Designing an antibody against a WYL domain-containing protein

This site poses a mixed chemical problem: hydrophobic side chains lie among charged residues and backbone groups that need hydrogen-bond partners. A binder has to cover the greasy surface without stranding the polar groups it takes out of water. The target is a WYL domain-containing protein from Paenibacillaceae, and the binder is an antibody Fv.

Target sequence: MPDKYIGQVIQIIYQDAKGIITKRIIRVWKIVDGKAIAYDFDKKARRPFRVDRILAVRPVGNPYAS

Starting design: VH: QVQLQESGPGLVKPSETLSLTCTVSGGSISSSSYAWGWIRQPPGKGLEWIGSIYYGRSTYYNPSLKSRVTISVDTSKNQFSLKMNSMTAADTAVYYCARLSKSYDYSSGISTGRYFEYWGQGTLVTVSS VL: QSALTQPPSVSGAPGQRVAISCTGSSANIGGGQLVHWYQQLPRTAPKLLIYGNSNRPSGVPDRFSGSQSGTSASLVITGLQPEDEADYFCQSLEFDSIYQVFGTGTKVTVL

Structure prediction before any mutation:
Amino acid sequence: MPDKYIGQVIQIIYQDAKGIITKRIIRVWKIVDGKAIAYDFDKKARRPFRVDRILAVRPVGNPYAS
Amino acid sequence: QVQLQESGPGLVKPSETLSLTCTVSGGSISSSSYAWGWIRQPPGKGLEWIGSIYYGRSTYYNPSLKSRVTISVDTSKNQFSLKMNSMTAADTAVYYCARLSKSYDYSSGISTGRYFEYWGQGTLVTVSS
Amino acid sequence: QSALTQPPSVSGAPGQRVAISCTGSSANIGGGQLVHWYQQLPRTAPKLLIYGNSNRPSGVPDRFSGSQSGTSASLVITGLQPEDEADYFCQSLEFDSIYQVFGTGTKVTVL
Repeated sequence: MPDKYIGQVIQIIYQDAKGIITKRIIRVWKIVDGKAIAYDFDKKARRPFRVDRILAVRPVGNPYAS
Repeated sequence: QVQLQESGPGLVKPSETLSLTCTVSGGSISSSSYAWGWIRQPPGKGLEWIGSIYYGRSTYYNPSLKSRVTISVDTSKNQFSLKMNSMTAADTAVYYCARLSKSYDYSSGISTGRYFEYWGQGTLVTVSS
Repeated sequence: QSALTQPPSVSGAPGQRVAISCTGSSANIGGGQLVHWYQQLPRTAPKLLIYGNSNRPSGVPDRFSGSQSGTSASLVITGLQPEDEADYFCQSLEFDSIYQVFGTGTKVTVL
């Protein structure tokens, strides 16, 4: 996860430990030990995301804006 | 350093199933950082992505081919394979296997996306009636 | 279904500059997906030339450069050499379908 996305709301394509690929909307707070610590808007909780399991990233606007 | 080589028949009859194998050397197919893909090129034409297999064996296919394509991995042989059913003359092409890169470069902090970093030499498959 | 659109051909004399466009849409390049470029010499496999819009792998001369703006990308070859005569393909991702999309291809002819 590039440093330029820290603090931004992004959409990711994420592959979980079981190999299931999903799309998530997150806000990354920091990257530590190969994990992005982020707020997961679908789960409404802060969660770690392994950086090596992020398949693609695209910026989105703030999902709470207007 | 990483090398990929396609193997399989060069001639397939119409309606039959194509089966190709890609042997990976100089690296492990089991890496969670990479994905593995098949691309084809009809003679004199452009590149067409067939599909890719990711860590954990999730697959994604070109929608126009999805109904007749299967990609699988054999970790014990360090290989991945393509099966394509119901071959027709329109499927005559050079078939390439390739490794998809990591989507993120942790050392630089830059998202690099997925690109086909290493390619096999290609194998011509002719579908002849 | 979607392909990235490239001119079918461009040409230049040795030493000249040529540029190859790669036009996508909001579903791929315009939506923030990176662009990669491949060189395919006659009767050979494609070879990675540019990745992540503008990065050159080791061994690729700096006369090859890439850029992206809006829904389009560009590959520029300066100081054109006879060995640059090849087909060039761009590639990106359609994010929503996780579909690897190639450009239509451009033949570069060295005059």

All structures and binding outcomes here are computational predictions, and none has been measured. Numbering runs sequentially along each chain. Antibody residues are marked heavy-chain or light-chain, and unmarked residues belong to the target.

1. What happens on changing heavy-chain glycine 56 to asparagine and light-chain leucine 93 to glutamine? The glycine, in CDR-H2, grazes the target's Gln15 and Gly19, while the leucine, in CDR-L3, just reaches Ala56. The variant ranks worse, leaving the starting design as the current lead. No reliable pose emerges, so contacts cannot explain the loss.

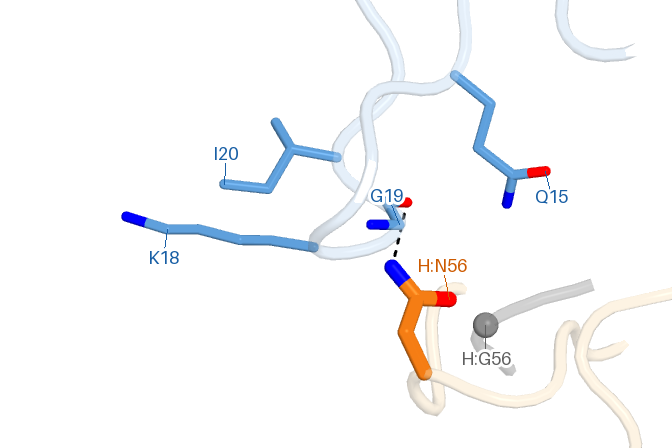
Heavy-chain glycine 56 to asparagine is shown near Gln15, Lys18, Gly19 and Ile20, with the old residue gray, the new one orange and the target's residues blue. Each close-up shows one of several predicted models, with close polar atoms joined by dashes; only those that persist from model to model count as bonds in the text.

2. How does heavy-chain arginine 114 to phenylalanine fare? This CDR-H3 arginine only brushes Leu55. The design ranks better and becomes the current lead. The ring packs against Leu55, probably a better match for leucine than a charged side chain. Heavy-chain Tyr54 gives up Leu55, but heavy-chain Gly113 gains a backbone-to-backbone hydrogen bond with it, and heavy-chain Thr112 now rests on Ala56 and bonds to the Val57 backbone.

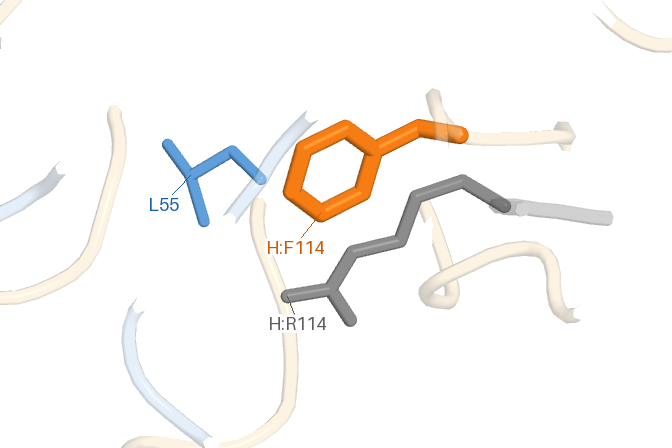
Heavy-chain arginine 114 to phenylalanine is shown beside the target's Leu55.

3. What about heavy-chain glycine 113 to leucine with light-chain leucine 93 to isoleucine? The glycine makes that backbone bond to Leu55, and the leucine grazes Ile13 and Ala56. This pair ranks worse and is dropped. Neither new residue holds a steady contact, and heavy-chain Thr112 loses Ala56 and Val57, although heavy-chain Tyr104 gains Val51. A side chain in place of glycine may push the loop off the target strand, but either substitution could be responsible.

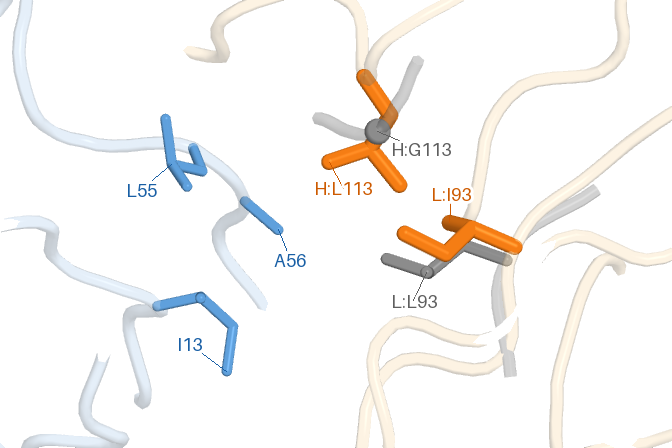
Heavy-chain glycine 113 to leucine and light-chain leucine 93 to isoleucine appear with Ile13, Leu55 and Ala56.

4. What follows from heavy-chain tyrosine 55 to glutamine plus light-chain leucine 93 to glutamate? The CDR-H2 tyrosine lies against Gln15 and bonds to it through its own backbone, while the leucine skims Ile13 and Ala56. The result ranks far worse and is discarded. Its pose is uncertain, though a charge beside hydrophobic residues is a plausible cost.

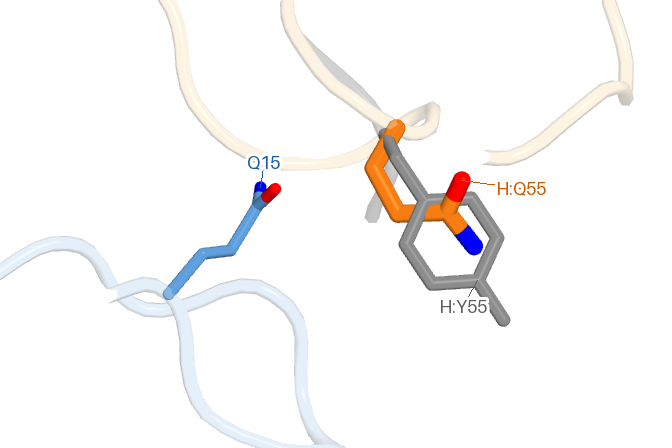
Heavy-chain tyrosine 55 to glutamine is overlaid on the earlier pose beside Gln15.

5. What if the same residues change differently, heavy-chain tyrosine 55 to lysine and light-chain leucine 93 to tyrosine? Their contacts with Gln15, Ile13 and Ala56 are again at stake. The design ranks worse, so the current lead stays. Lysine keeps both Gln15 interactions, and the new tyrosine packs against Ala56. Heavy-chain Ser111 gains Leu55, but heavy-chain Thr112 loses Ala56 and Val57, perhaps displaced by the ring.

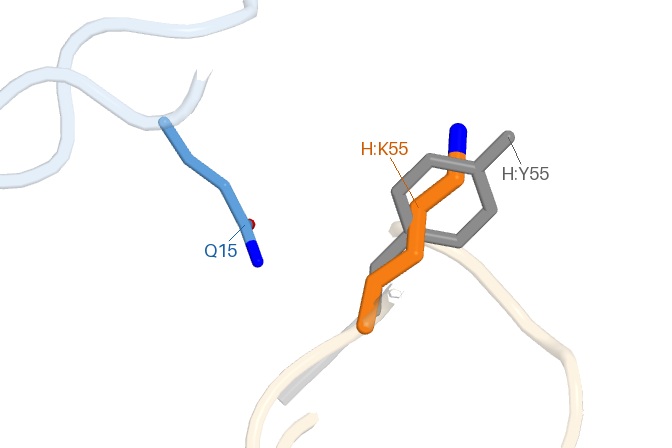
Heavy-chain tyrosine 55 to lysine is shown with the target's Gln15.

6. Does heavy-chain tyrosine 60 to phenylalanine make a difference? This CDR-H2 ring rests on Ile21. The variant ranks about the same and is not kept. Phenylalanine preserves the contact, suggesting that the hydroxyl adds little. Elsewhere, heavy-chain Ile110 loses its packing against Tyr5.

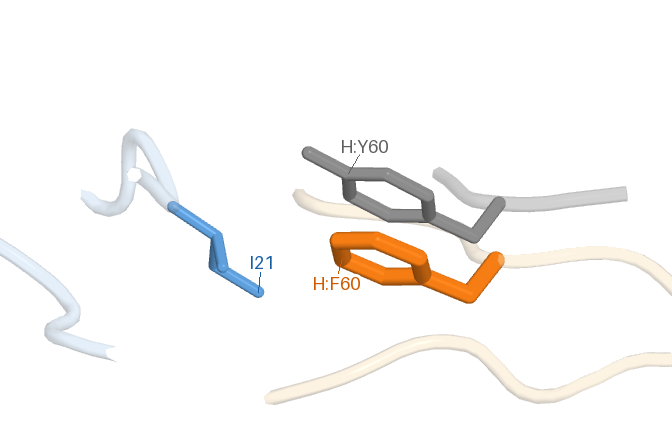
Heavy-chain tyrosine 60 to phenylalanine appears beside the target's Ile21.

7. What does light-chain leucine 93 to tyrosine do alone? The leucine has only glancing contact with Ile13 and Ala56. Ranking far worse, the variant is set aside. It cannot be placed reliably on the target. The ring may be too bulky here, although it is accommodated in round 5, so a simple clash is not the whole explanation.

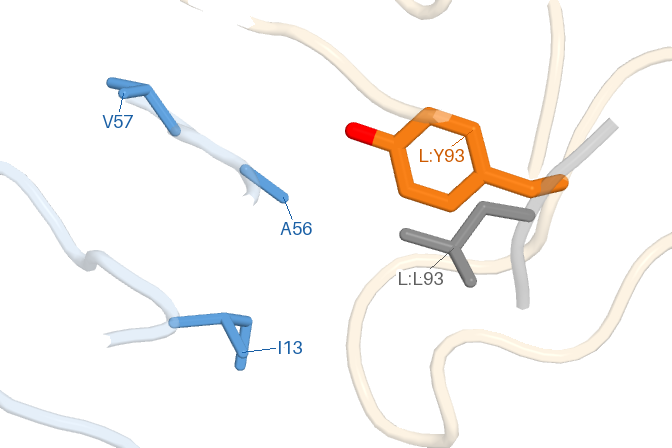
Light-chain leucine 93 to tyrosine is shown with Ile13, Ala56 and Val57.

8. How does light-chain phenylalanine 95 to histidine compare? This CDR-L3 ring spans two stretches of target strand, Gln11 to Ile13 and Ala56 to Arg58. The substitution ranks far worse and is rejected. No dependable pose results. Histidine is smaller and more polar, and probably cannot replace such broad hydrophobic packing.

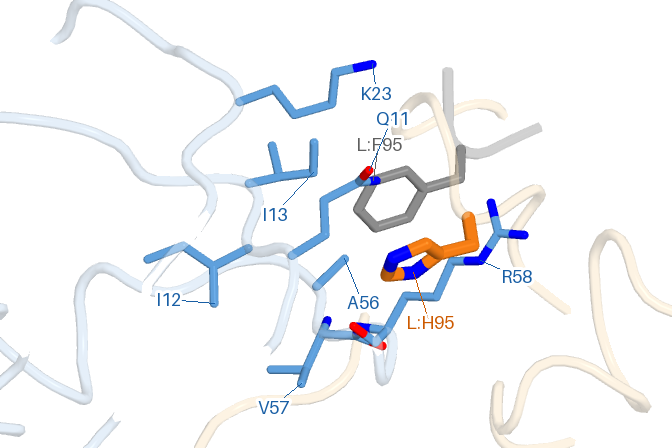
Light-chain phenylalanine 95 to histidine appears among Gln11, Ile12, Ile13, Lys23, Ala56, Val57 and Arg58.

9. What comes of heavy-chain tyrosine 55 to asparagine with light-chain leucine 93 to glycine? The tyrosine holds Gln15, and the leucine sits at the edge of Ile13 and Ala56. The current lead stands, as this pair ranks far worse. The pose is unresolved. Glycine may leave a cavity or loosen CDR-L3, but its effect cannot be separated from the asparagine's.

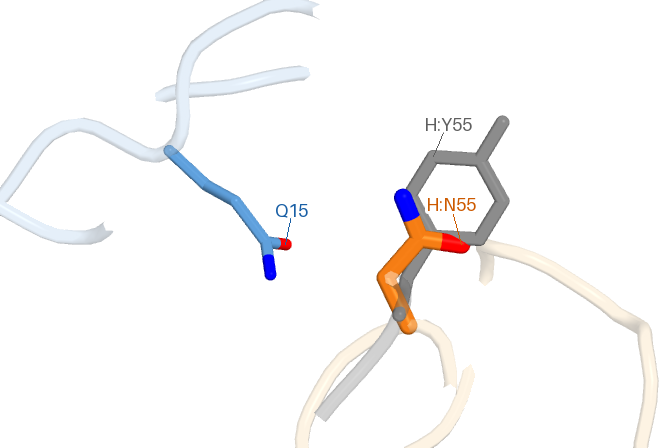
Heavy-chain tyrosine 55 to asparagine is shown near the target's Gln15.

10. What is the effect of heavy-chain glycine 109 to serine and heavy-chain isoleucine 110 to phenylalanine? In CDR-H3, the glycine brushes Pro2, and the isoleucine packs against Pro2, Tyr5 and Val57. The pair ranks better, and both substitutions are carried forward. Serine hydrogen-bonds to Asp3 through its side chain and backbone. Phenylalanine settles among Tyr5, Ile10, Val28, Ile31, Ala36, Val51, Ile54 and Val57, while heavy-chain Ser107 gains a backbone bond with Lys4. The ring seems to fill a hydrophobic pocket as polar bonds secure the rim, though neither substitution is tested alone.

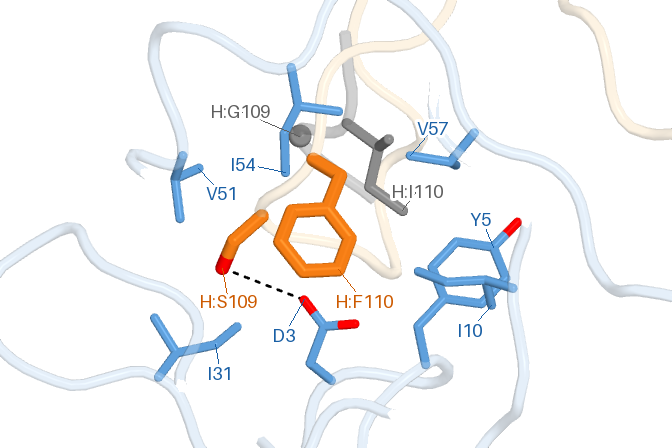
Heavy-chain glycine 109 to serine and isoleucine 110 to phenylalanine appear with Asp3, Tyr5, Ile10, Ile31, Val51, Ile54 and Val57.

11. Where do heavy-chain tyrosine 55 to serine and light-chain glutamate 94 to aspartate take the design? The tyrosine now lies against Gln15 and bonds to the Asp52 backbone, while the CDR-L3 glutamate has no lasting target contact. This variant ranks better and takes over as the current lead. Serine hydrogen-bonds to Gln15, as does the backbone of heavy-chain Tyr54. Heavy-chain Asp105 gains packing against Lys4, and the backbone of light-chain Phe95 bonds to Lys23. A small hydroxyl side chain may let CDR-H2 fit around Gln15, though the aspartate, also without steady contact, could help indirectly.

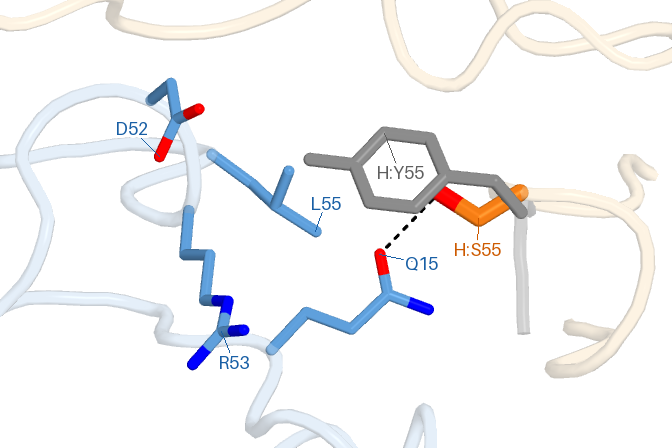
Heavy-chain tyrosine 55 to serine is shown with Gln15, Asp52, Arg53 and Leu55.

12. What happens with heavy-chain phenylalanine 114 to arginine and light-chain glutamine 33 to serine? The ring covers Leu55, and the CDR-L1 glutamine bonds to the Val57 backbone. The combination ranks far worse and is abandoned. It has no trustworthy pose. Reversing round 2 probably costs packing, and serine may be too short to reach Val57.

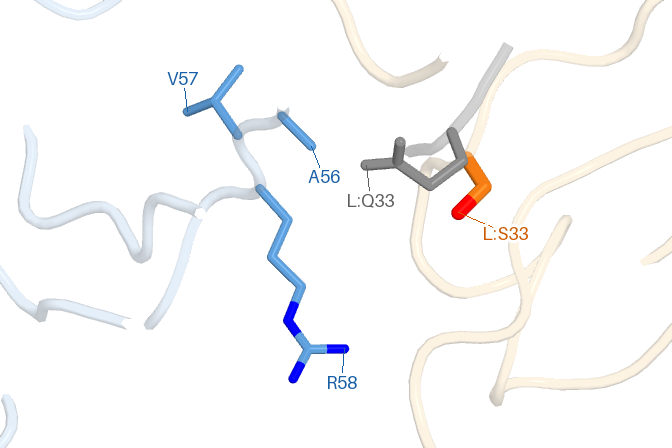
Light-chain glutamine 33 to serine is overlaid on the earlier pose near Ala56, Val57 and Arg58.

13. How do heavy-chain threonine 112 to proline and heavy-chain glycine 113 to serine fare? The threonine touches Ala56 and bonds to the Val57 backbone, while the glycine pairs with the Leu55 backbone. Together they rank far worse, and neither is kept. Proline packs along Ile54 to Val57 and serine grazes Leu55, but both hydrogen bonds vanish. Heavy-chain Asp105 and heavy-chain Ser107 also release Lys4, suggesting a disturbance that spreads along CDR-H3.

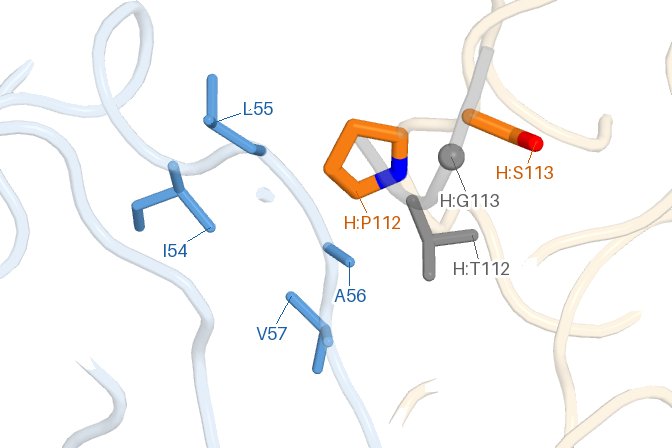
Heavy-chain threonine 112 to proline and glycine 113 to serine appear with Ile54, Leu55, Ala56 and Val57.

14. What about heavy-chain glutamate 117 to aspartate, in CDR-H3, with light-chain glutamine 100 to tyrosine, in CDR-L3? Neither original residue steadily touches the target. The ranking is essentially unchanged, and the current lead stays. The new residues also lack steady contacts. Gains in CDR-H2, including heavy-chain Tyr54 against Leu55, may offset lost CDR-H3 bonds to Ile54 and Val57.

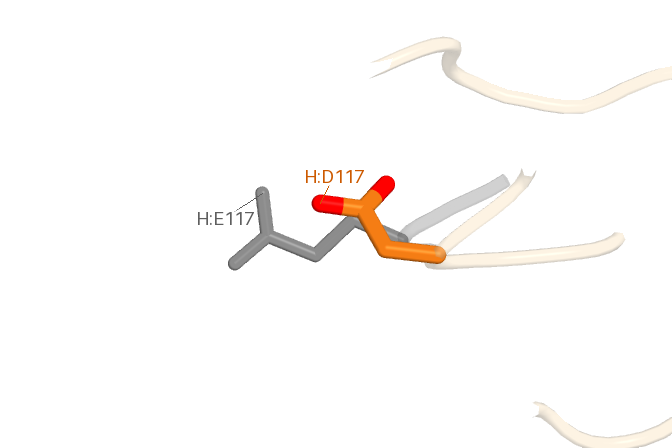
Heavy-chain glutamate 117 to aspartate is shown with no target residue close enough to draw.

15. What results from pairing heavy-chain threonine 112 to proline with heavy-chain glutamate 117 to aspartate? Only the threonine engages the target, at Ala56 and Val57. This design ranks far worse and is dropped. Proline touches both residues without the hydrogen bond, and aspartate remains unengaged. The pose shifts, and CDR-H2 loses bonds to Gln15 and Ala17. Proline, shared with round 13, is the likelier cause.

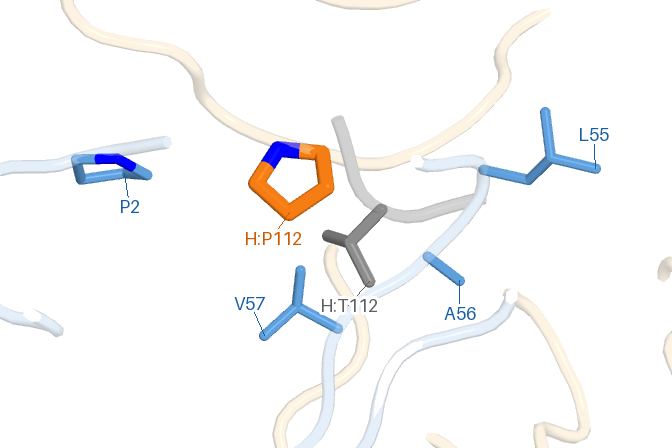
Heavy-chain threonine 112 to proline appears with Pro2, Leu55, Ala56 and Val57.

16. Do heavy-chain threonine 59 to alanine, in CDR-H2, and light-chain glutamine 100 to tyrosine alter the ranking? Both original residues lack a persistent target contact. The variant ranks roughly level with the current lead and is not adopted. Alanine just reaches Gln15, and tyrosine finds no steady partner. Heavy-chain Arg57 gains a salt bridge to Asp52 but nears the like-charged Arg50, while its CDR-H2 neighbours lose bonds to Gln15. These changes may cancel.

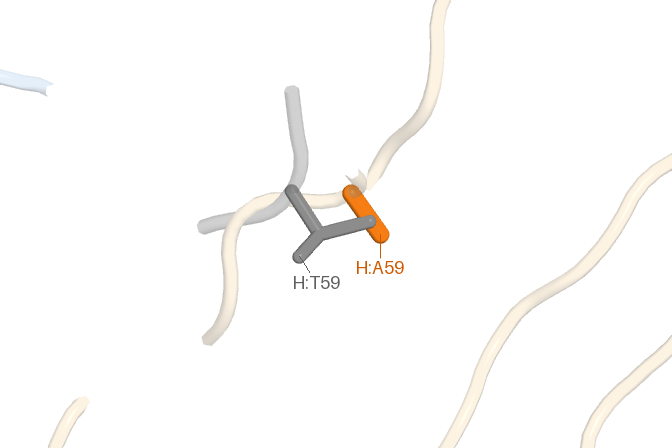
Heavy-chain threonine 59 to alanine is shown with the old binder overlaid on the new pose and no target residue near enough to draw.

17. What does heavy-chain threonine 112 to proline do alone? The threonine still rests on Ala56 and bonds to the Val57 backbone. The substitution ranks far worse, so threonine stays. Proline packs along Ile54 to Val57, yet that bond is gone, as is the salt bridge from heavy-chain Asp105 to Lys4. Proline cannot donate a hydrogen bond and restricts the backbone, costs that wider packing apparently cannot repay.

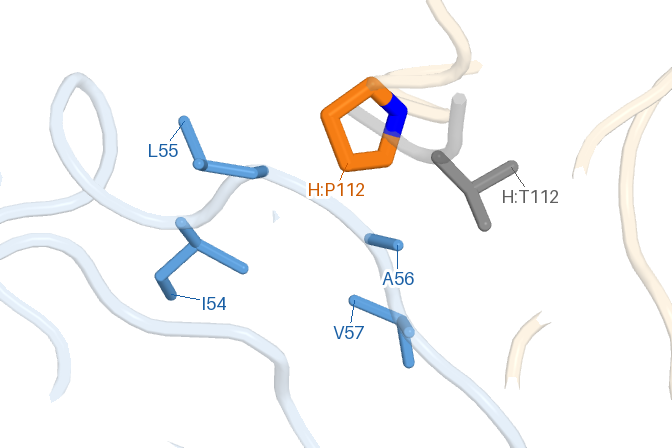
Heavy-chain threonine 112 to proline is shown beside Ile54, Leu55, Ala56 and Val57.

The best design overall comes from round 11 and ranks far better than the start, with a confidently predicted interface. It carries heavy-chain Ser55, Ser109, Phe110 and Phe114, together with light-chain Asp94.

Final design: VH: QVQLQESGPGLVKPSETLSLTCTVSGGSISSSSYAWGWIRQPPGKGLEWIGSIYSGRSTYYNPSLKSRVTISVDTSKNQFSLKMNSMTAADTAVYYCARLSKSYDYSSSFSTGFYFEYWGQGTLVTVSS VL: QSALTQPPSVSGAPGQRVAISCTGSSANIGGGQLVHWYQQLPRTAPKLLIYGNSNRPSGVPDRFSGSQSGTSASLVITGLQPEDEADYFCQSLDFDSIYQVFGTGTKVTVL

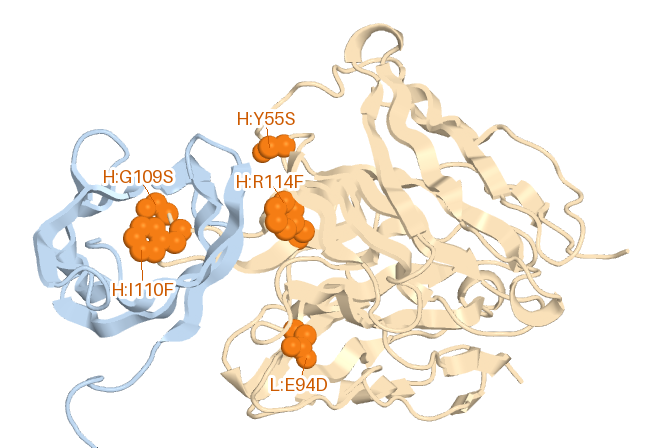
The whole final complex is shown with the target pale blue, the binder pale orange and side chains that differ from the start as orange spheres.

For this target, the predictions favor aromatic rings on the hydrophobic patches: heavy-chain Phe110 in the pocket around Ile10, Val51 and Ile54, heavy-chain Phe114 on Leu55, and light-chain Phe95 across Ile13 and Ala56. At heavy-chain position 60, either tyrosine or phenylalanine covers Ile21.

They also favor hydrogen bonds to the target backbone from Ile54 to Val57, supplied by small residues at heavy-chain positions 111 to 113 and by light-chain Gln33. Around this core, serines at heavy-chain positions 55 and 109 meet Gln15 and Asp3, while heavy-chain Asp105 and light-chain Asp96 pair with Lys4 and Arg58.

The predictions argue against proline at heavy-chain position 112, arginine at heavy-chain position 114 and histidine at light-chain position 95. Every variant replacing heavy-chain Gly113 or light-chain Leu93 also ranks worse, although most carry a second substitution. Predicted binding is best when added hydrophobic packing leaves the hydrogen bonds to this stretch of backbone intact.